# Antibody Fv design review: UPF0235 protein A3F66_03150

The target is UPF0235 protein A3F66_03150 from candidate division TM6 bacterium RIFCSPHIGHO2_12_FULL_32_22.

Target sequence: MPIILDIKVFPNSGKQEFKIDNDQLKCYLKSSPEKGKANQELIKMLSKQLNLGQFNFSILSGMTTRLKKVRVNTDLSLDEVLKRLNGAL

Starting Fv, with heavy (H:) and light (L:) chains each numbered sequentially: VH: QVQLVQSGAEVKKTGSSVKVSCKASGYTFTDYAMHWVRQAPGQALEWMGHFFTSFGSAKYNDKFKGRVTLTVDRSMSTAYMELSSLRSEDTAMYYCKTERSKGDYWGQGTMVTVSS VL: DIVMTQSPDSLAVSLGERATINCKSSQSLYNSIVGEYVLTWYQQKPGQPPKLLIYWASKRASGVPDRFSGSGSGTDFTLTISSLQAEDVAVYYCQNNNYRSYTFGQGTKVEIK

The predicted pose of the binder on its target:
Amino acid sequence: MPIILDIKVFPNSGKQEFKIDNDQLKCYLKSSPEKGKANQELIKMLSKQLNLGQFNFSILSGMTTRLKKVRVNTDLSLDEVLKRLNGAL
Amino acid sequence: QVQLVQSGAEVKKTGSSVKVSCKASGYTFTDYAMHWVRQAPGQALEWMGHFFTSFGSAKYNDKFKGRVTLTVDRSMSTAYMELSSLRSEDTAMYYCKTERSKGDYWGQGTMVTVSS
Amino acid sequence: DIVMTQSPDSLAVSLGERATINCKSSQSLYNSIVGEYVLTWYQQKPGQPPKLLIYWASKRASGVPDRFSGSGSGTDFTLTISSLQAEDVAVYYCQNNNYRSYTFGQGTKVEIK
């Protein structure tokens, strides 16, 4: 069953990093927010960190905002997903 | 299909240690954390700790942190739980379990009996 | 640590009737990364390991009959068996299942009246 993640995205940040801070999952990425560039980079970053093909990800809401809901098609537990993204668990 | 097969029952004396094994099959061992849960006869379930096989690190319930050691052998797809300084109240069924997003899988349990 | 308290400790229900089990946590179980309450329900029959029924407070695990449902939010959660069957005689446990804590309730024994 897919996991739906609430991710706060920070475009134009000069880095590529996931961080859990104040019980929020944050994603710092390099692309500008325009015309889906940040969304494409977010999916590439998720794909790399979770070792899942890009087809396993879709943005359900927040296409034009910083707060995004992302569907992840995976059998991984929530704990494993968060551990892979941040490592701080 | 996922299967977790645990080592056989143990009878131990107080003050000794026990090491329970849990051999996993039917999935990629490094994709899922392995949890250990125990249940004394007629009592509630009690979480002991888990091992993140992807990272090689463990987290323990504070009640056990001085006495429980969790390890894995990735080449054998096997997890281990060692409980030291055994007491009579450690008499329980010990389970390994793994967790997936939509379900979990449990070993059959290992009865550990501690007597003086 | 988050303390999980179930009520009642035991429950006798006639076949075909509704069984209701309550679970209260000492702290909110809300996880803002998934927007869900990370509360799990288990069924345990004698001589068997526990079986997952409900995860994230209300989501039914694969193969679980639809007579089992979970509800609740914050610190107050409920497992409901809408029409009790003979095979539902078991002990039921709630569990806090967030990435920081994994504590179980004390269990609720369900019997046929």
């Amino acid at each position: 069953m897919p996991i739906i993640l609430d991710i706060k995205v920070f475009p134009n940040s000069g880095k590529q990093e996931f961080k859990i801070d104040n019980d929020q999952l944050k994603c710092y990425l390099k692309s500008s927010p325009e015309k889906g560039k940040a969304n494409q980079e977010l999916i590439k970053m998720l794909s790399k960190q979770l070792n899942l093909g890009q087809f396993n990800f879709s943005i359900l809401s927040g296409m034009t905002t910083r707060l995004k809901k992302v569907r992840v098609n995976t059998d991984l537990s929530l704990d494993e997903v968060l551990k892979r993204l941040n490592g701080a668990l | 299909q996922v299967q977790l097969v645990q080592s056989g029952a143990e009878v131990k004396k107080t003050g000794s240690s026990v090491k329970v094994s849990c051999k996993a099959s039917g999935y990629t061992f490094t994709d899922y954390a392995m949890h250990w849960v125990r249940q004394a006869p007629g009592q509630a379930l009690e979480w002991m700790g888990h091992f993140f096989t992807s990272f090689g690190s463990a987290k323990y319930n504070d009640k056990f942190k001085g006495r429980v050691t969790l390890t894995v052998d990735r080449s054998m797809s096997t997890a281990y739980m060692e409980l030291s300084s055994l007491r009579s109240e450690d008499t329980a069924m010990y389970y390994c379990k793994t967790e997936r997003s939509k379900g979990d899988y449990w070993g059959q349990g290992t009865m550990v009996t501690v007597s003086s | 640590d988050i303390v999980m308290t179930q009520s009642p400790d035991s429950l006798a229900v006639s076949l075909g009737e509704r069984a209701t089990i309550n679970c209260k946590s000492s702290q909110s179980l809300y996880n803002s990364i998934v927007g869900e309450y990370v509360l799990t329900w288990y069924q345990q029959k004698p001589g068997q390991p526990p079986k997952l029924l409900i995860y994230w407070a209300s989501k039914r695990a694969s193969g679980v009959p639809d007579r089992f449902s979970g509800s609740g939010s914050g610190t107050d959660f409920t497992l409901t068996i809408s029409s009790l069957q003979a095979e539902d005689v078991a002990v039921y446990y709630c569990q806090n299942n967030n990435y920081r804590s994994y504590t179980f309730g004390q269990g609720t024994k369900v019997e046929i009246k």

All structures and binding outcomes here are computer predictions, not measurements.

## Candidate 1: H:K102E

H:K102, in CDR-H3, rests against target M1. H:K102E versus the baseline, which is the starting design: a large predicted advantage to the baseline.

The variant has no reliably modelled pose. Repulsion between the new glutamate and nearby target D75 is a plausible cause.

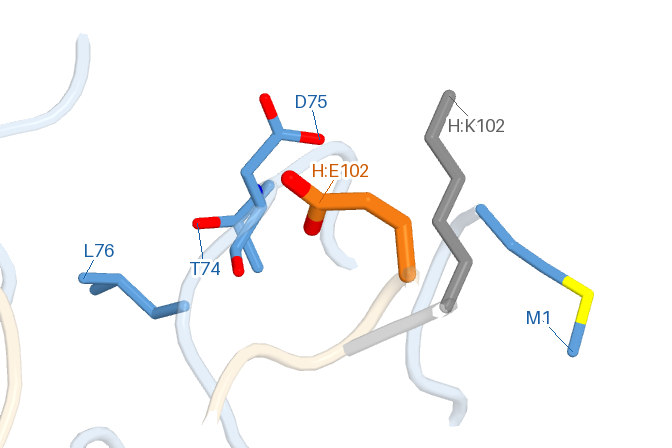
H:K102E overlaid on the earlier pose, with the old side chain gray, the new one orange, and target M1, T74, D75 and L76 blue. Only one of the repeated predictions is pictured each time, with dashes for its possible hydrogen bonds; only those that persist from model to model count as bonds in the text.

## Candidate 2: H:F52S, H:E99T and L:G35H

H:F52 in CDR-H2 lies against target D79 and K83, H:E99 in CDR-H3 meets target S77, and L:G35 in CDR-L1 grazes target D6. The predicted call: no real difference, so the baseline stays.

Serine and threonine only brush target K83 and S77, respectively, while histidine hydrogen-bonds to target D6. Losses and gains may cancel.

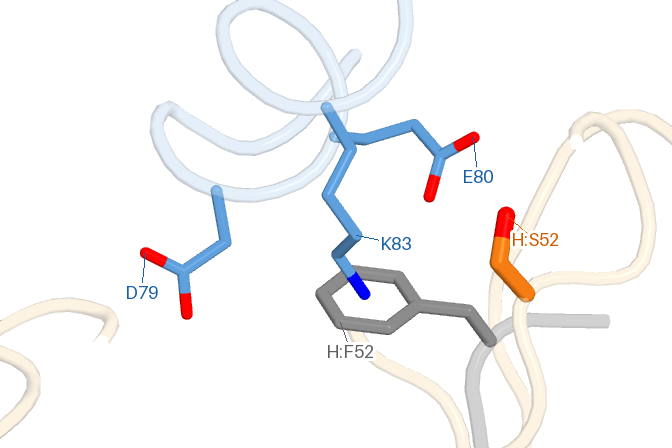
H:F52S beside target D79, E80 and K83.

## Candidate 3: L:R100D

The binder is altered by L:R100D, replacing a CDR-L3 arginine that forms a salt bridge with target D23. Its predicted grip is thereby greatly loosened.

No dependable pose emerges. The substitution turns an attractive pair into two facing acids, which probably explains the loss.

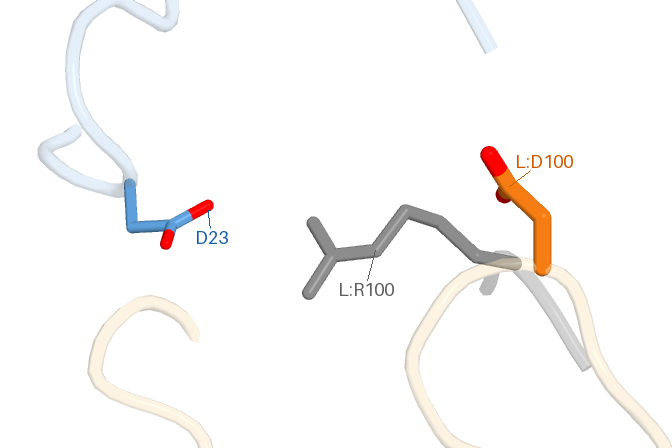
L:R100D overlaid on the earlier pose, with target D23.

## Candidate 4: H:S54Y

H:S54 in CDR-H2 hydrogen-bonds to E80 on a target helix. H:S54Y versus the baseline in predicted binding: advantage to the variant, which becomes the baseline.

Tyrosine trades that bond for packing against target R84. An aromatic ring offers arginine a broad surface, and this apparently outweighs losses elsewhere, including the salt bridge from H:D31 to the same arginine.

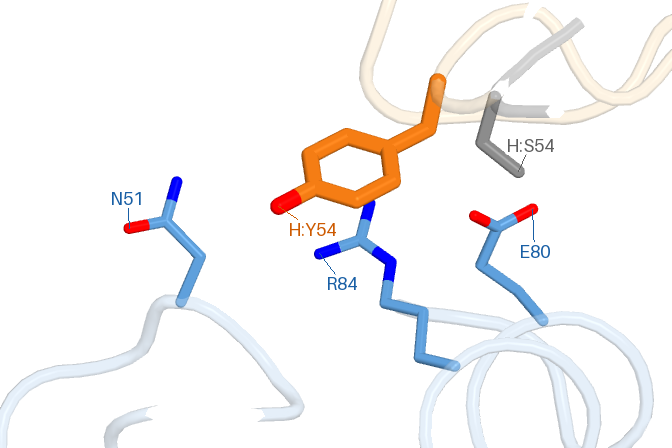
H:S54Y with target N51, E80 and R84.

## Candidate 5: L:I33M

L:I33 in CDR-L1 nestles among target I20, Q24, L25 and L82, and its backbone hydrogen-bonds to that of target D6. The predicted call on methionine: far worse.

Methionine keeps all these contacts and adds target D23, so the contacts do not explain the drop. Perhaps this largely hydrophobic pocket suits a compact, branched side chain better than a long, flexible one.

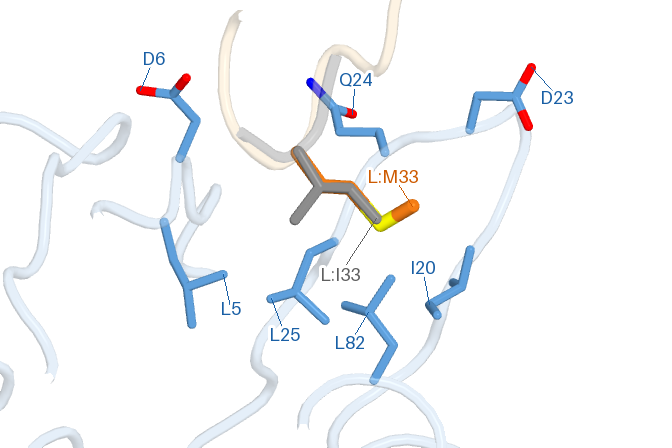
L:I33M among target D6, I20, D23, Q24, L25 and L82.

## Candidate 6: L:S32N and L:I33L

These substitutions alter the same pocket residue and its neighbor L:S32, which hydrogen-bonds to the backbone of target D23. The binder's modelled grip is much weakened.

The Fv cannot be placed with confidence. Leucine's different branching may fit poorly, or asparagine may disturb the serine's bond; the two effects cannot be separated.

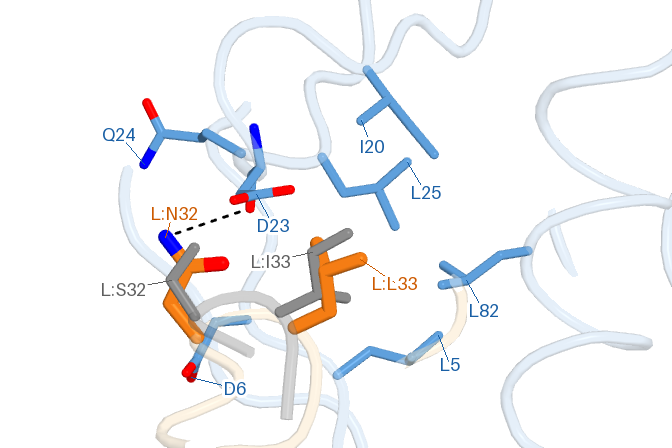
L:I33L and L:S32N near target D6, I20, D23, L25 and L82.

## Candidate 7: H:K102G

This substitution removes the lysine side chain that leans on target M1. H:K102G versus the baseline: a predicted tie, and lysine is retained.

Glycine makes no lasting target contact, so the lysine's packing and charge both look dispensable. The earlier glutamate result therefore more likely reflects adding an acid than losing a base.

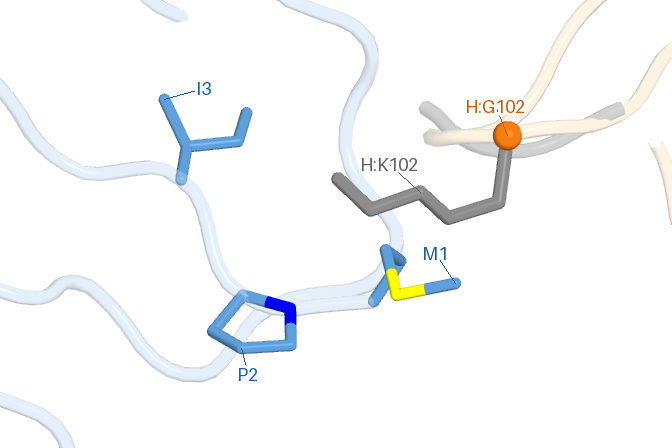
H:K102G beside target M1, P2 and I3.

## Candidate 8: H:F55L and L:G35S

H:F55 in CDR-H2 covers target K83 and R84, while L:G35 has no consistent partner. The predicted call: better, and both substitutions are carried forward.

Leucine keeps only the contact with target K83, and serine adds a hydrogen bond to target D6. A small polar group beside that strand may help secure CDR-L1, although neither change is tested alone.

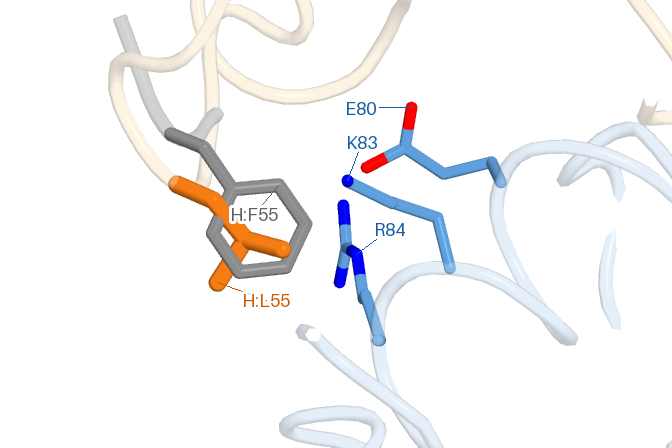
H:F55L with target E80, K83 and R84.

## Candidate 9: H:Y54H

Histidine replaces the tyrosine lying against target R84. The binder's expected hold is thereby loosened.

Histidine still touches that arginine, so no lost partner accounts for the result. Its smaller, more polar ring may simply be a poorer packing surface.

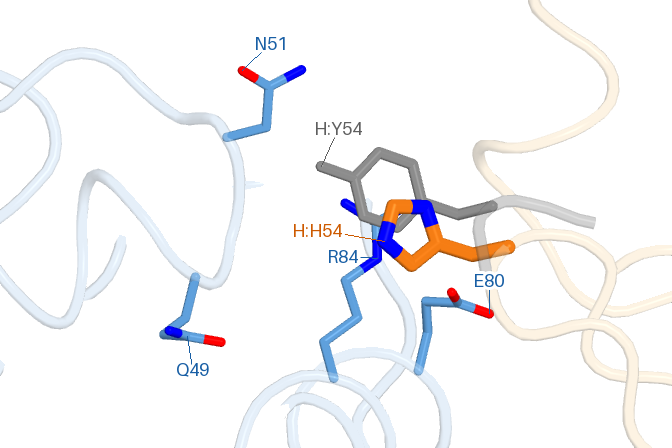
H:Y54H near target Q49, N51, E80 and R84.

## Candidate 10: H:K102L and L:I33D

H:K102 touches target M1, and L:I33 fills the pocket lined by target I20, L25 and L82. This pair versus the baseline: a large predicted advantage to the baseline.

There is no trustworthy pose to inspect. Burying aspartate among hydrophobic residues is the likelier problem, since H:K102 tolerates losing its side chain, but a cost from leucine is not excluded.

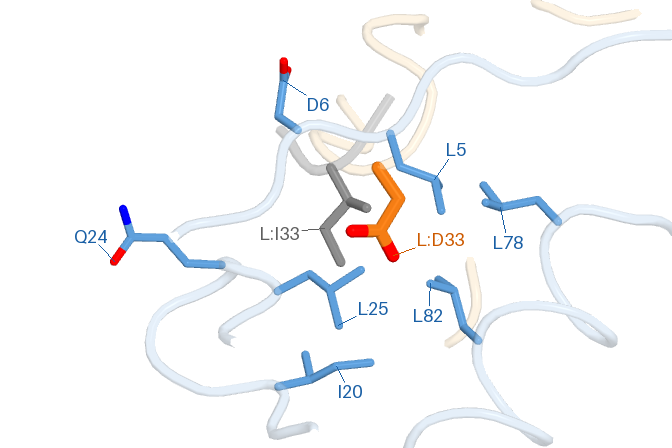
L:I33D overlaid on the earlier pose, among target L5, I20, L25, L78 and L82.

## Candidate 11: H:D31K, H:Y54R and H:L55I

Target R84 hydrogen-bonds to the backbone of H:D31 in CDR-H1 and lies against H:Y54, while target K83 meets H:L55. The predicted call: essentially no difference, and nothing is adopted.

Lysine keeps the backbone bond and forms a salt bridge with target D75. Isoleucine reaches target K83 and R84, and arginine contacts target N51 and R84. Repulsion between the two arginines may offset the added contacts.

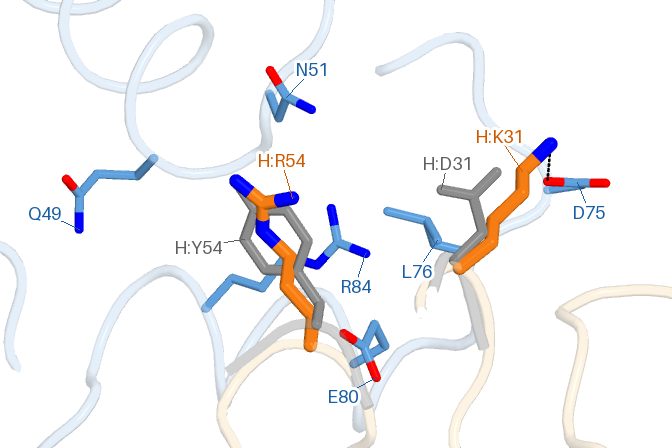
H:Y54R and H:D31K with target N51, D75, E80 and R84.

## Candidate 12: H:Y32H and L:N31L

H:Y32 in CDR-H1 sits against target D75 and L76, hydrogen-bonding to the former, and L:N31 in CDR-L1 skims target L78. With both replaced, the predicted grip is tightened, giving a new baseline.

Histidine keeps the packing without the hydrogen bond, and leucine settles against target D23. Elsewhere, H:S101 gains contacts with target I3 and T74, and L:I33 with target D23. Both chains may seat more closely, though neither substitution can take sole credit.

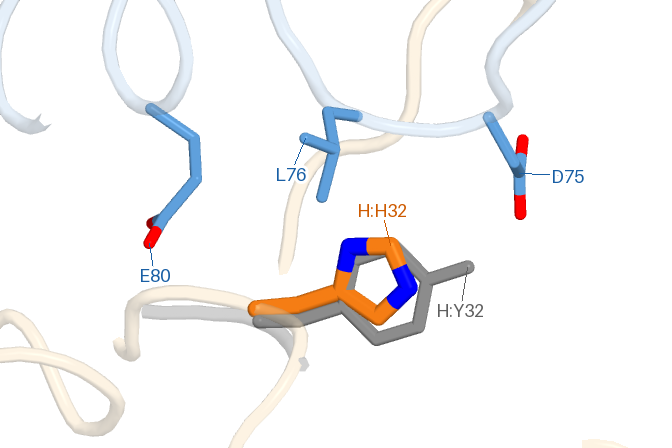
H:Y32H beside target D75, L76 and E80.

## Candidate 13: H:Y54D and L:Y99M

H:Y54 now contacts target N51 and R84. L:Y99 in CDR-L3 spans target I20, D79, L82 and L89 and hydrogen-bonds to target D23. The pair versus the baseline in modelled binding: advantage to the baseline.

Aspartate forms a salt bridge with target R84. Methionine touches target L78, D79 and L82 but loses the hydrogen bond. The new charge pair seemingly cannot compensate for giving up the aromatic side chains.

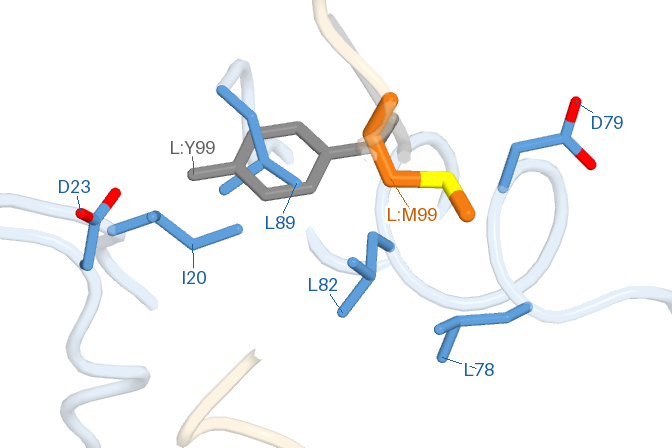
L:Y99M among target I20, D23, L78, D79, L82 and L89.

## Candidate 14: H:D31S

H:D31 engages target R84 through a backbone hydrogen bond. The predicted call on serine: about the same, so aspartate stays.

Serine makes the same bond. A backbone contact asks little of the side chain, which probably explains the tolerance here.

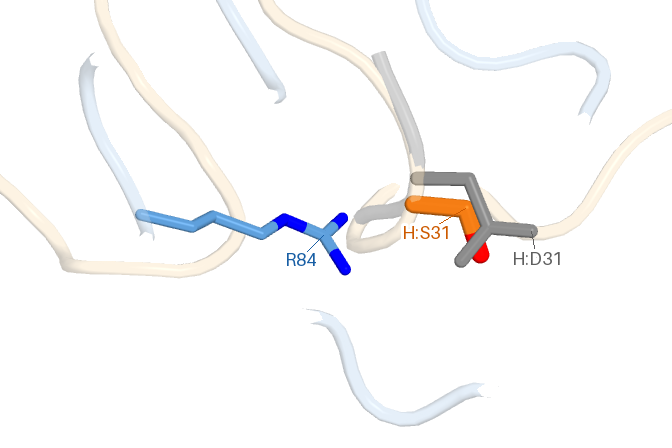
H:D31S with target R84.

## Candidate 15: H:A33N, H:H50E and L:Y102R

The backbone of H:A33 in CDR-H1 hydrogen-bonds to target E80. H:H50 in CDR-H2 just reaches target D79, which L:Y102 in CDR-L3 both contacts and hydrogen-bonds. Altering all three tightens the predicted grip, and the set joins the baseline.

Asparagine keeps the backbone bond and adds a hydrogen bond to target S77, while arginine forms a salt bridge with target D79. Glutamate brings a like charge close to that aspartate, a cost the arginine may soften. The gain belongs to the combination.

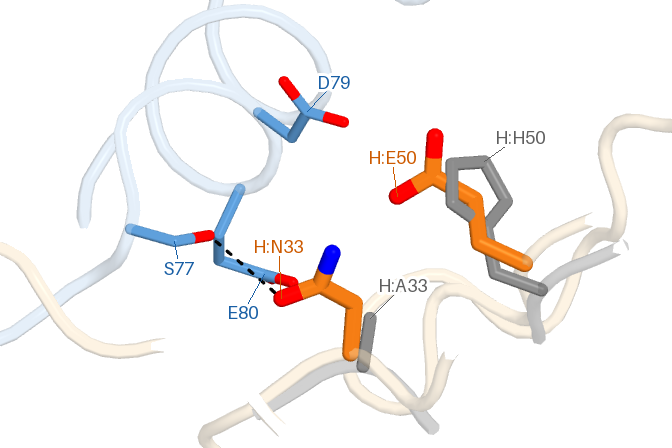
H:A33N and H:H50E near target S77, D79 and E80.

## Candidate 16: H:S101T and L:V34Y

H:S101 in CDR-H3 hydrogen-bonds to the target backbone at M1, T74 and D75, and L:V34 in CDR-L1 touches target L78. These substitutions versus the baseline: the prediction strongly favors the baseline.

Threonine holds no stable contact, although tyrosine meets target L78 and L82 and hydrogen-bonds to target D79. The extra methyl may not fit the serine's niche, or the bulky tyrosine may shift the whole Fv.

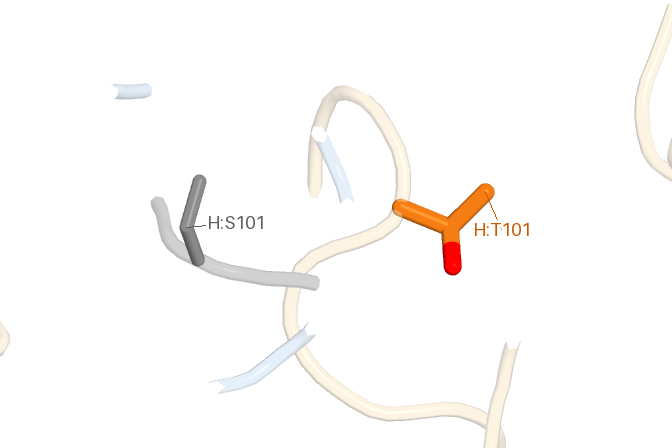
H:S101T with the old binder overlaid on the new pose and no target residue near enough to draw.

## Candidate 17: L:I33A and L:Y99F

L:I33 occupies its hydrophobic pocket, while L:Y99 hydrogen-bonds to target D23 and lies against target L82 and L89. The predicted call on trimming both: worse.

Alanine makes backbone bonds with target D6 and D23 but loses the pocket packing. Phenylalanine retains only target L82. The emptied pocket, the missing hydroxyl or both could be responsible.

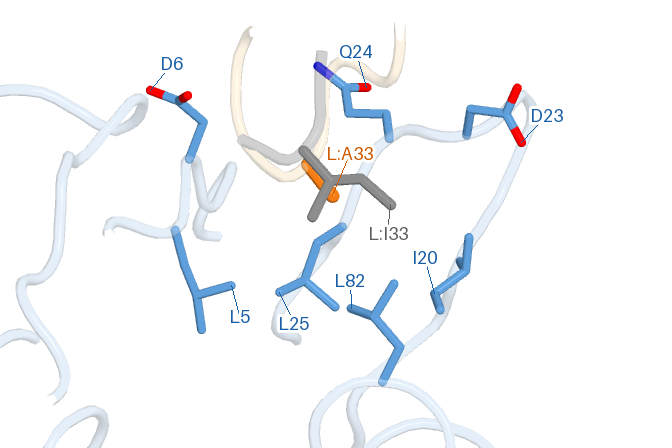
L:I33A among target D6, I20, D23, L25 and L82.

## Candidate 18: H:E50H and H:Y54S

Two starting residues return, replacing H:E50 near target D79 and H:Y54 against target N51 and R84. The computed grip is thereby loosened.

Histidine hydrogen-bonds to target D79 and serine to target E80, but the tyrosine's packing disappears, as does the bond from H:N33 to target S77. Candidate 4 points to the lost tyrosine as a likely cause, leaving the glutamate's own value unresolved.

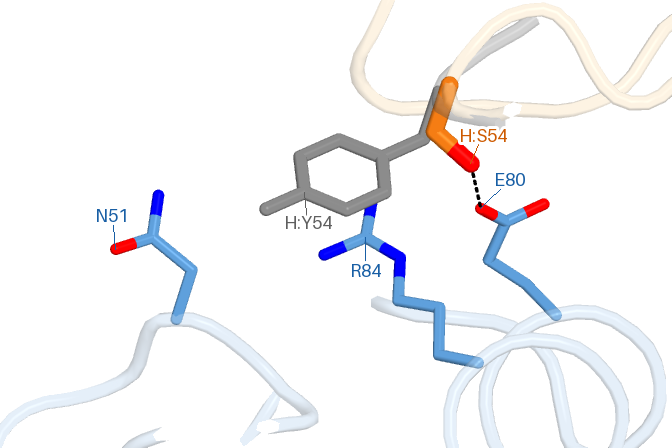
H:Y54S with target N51, E80 and R84.

## The resulting design and what the target favors

The best design is candidate 15, predicted to bind far better than the start and modelled with a confident interface. It carries H:Y32H, H:A33N, H:H50E, H:S54Y, H:F55L, L:N31L, L:G35S and L:Y102R.

Final sequence: VH: QVQLVQSGAEVKKTGSSVKVSCKASGYTFTDHNMHWVRQAPGQALEWMGEFFTYLGSAKYNDKFKGRVTLTVDRSMSTAYMELSSLRSEDTAMYYCKTERSKGDYWGQGTMVTVSS VL: DIVMTQSPDSLAVSLGERATINCKSSQSLYLSIVSEYVLTWYQQKPGQPPKLLIYWASKRASGVPDRFSGSGSGTDFTLTISSLQAEDVAVYYCQNNNYRSRTFGQGTKVEIK

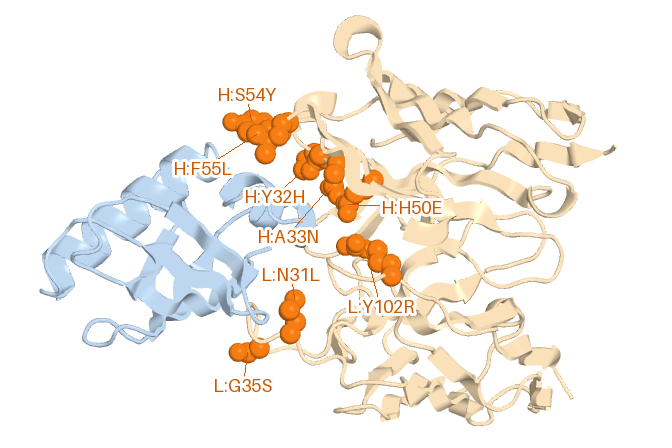
The final complex, with the target pale blue, the binder pale orange and side chains that differ from the start as orange spheres.

The predictions favor isoleucine at L:33 for the pocket formed by target I20, L25 and L82, arginine at L:100 opposite target D23, and tyrosine at H:54 against target R84. Single substitutions support each of these choices.

Evidence from combinations favors small serines at H:101 and L:32 for bonding to the target backbone, and tyrosine at L:99 to span target D23 and L82. It also supports polar partners for target D6, S77 and D79, supplied by L:S35, H:N33 and L:R102. The side chains at H:31 and H:102 appear to offer more freedom.

The predictions argue against acids at H:102 or L:100, reshaping or charging L:I33, shrinking H:Y54, and enlarging H:S101 and L:V34 together. They favor adding polar contacts while preserving the pocket and aromatic packing.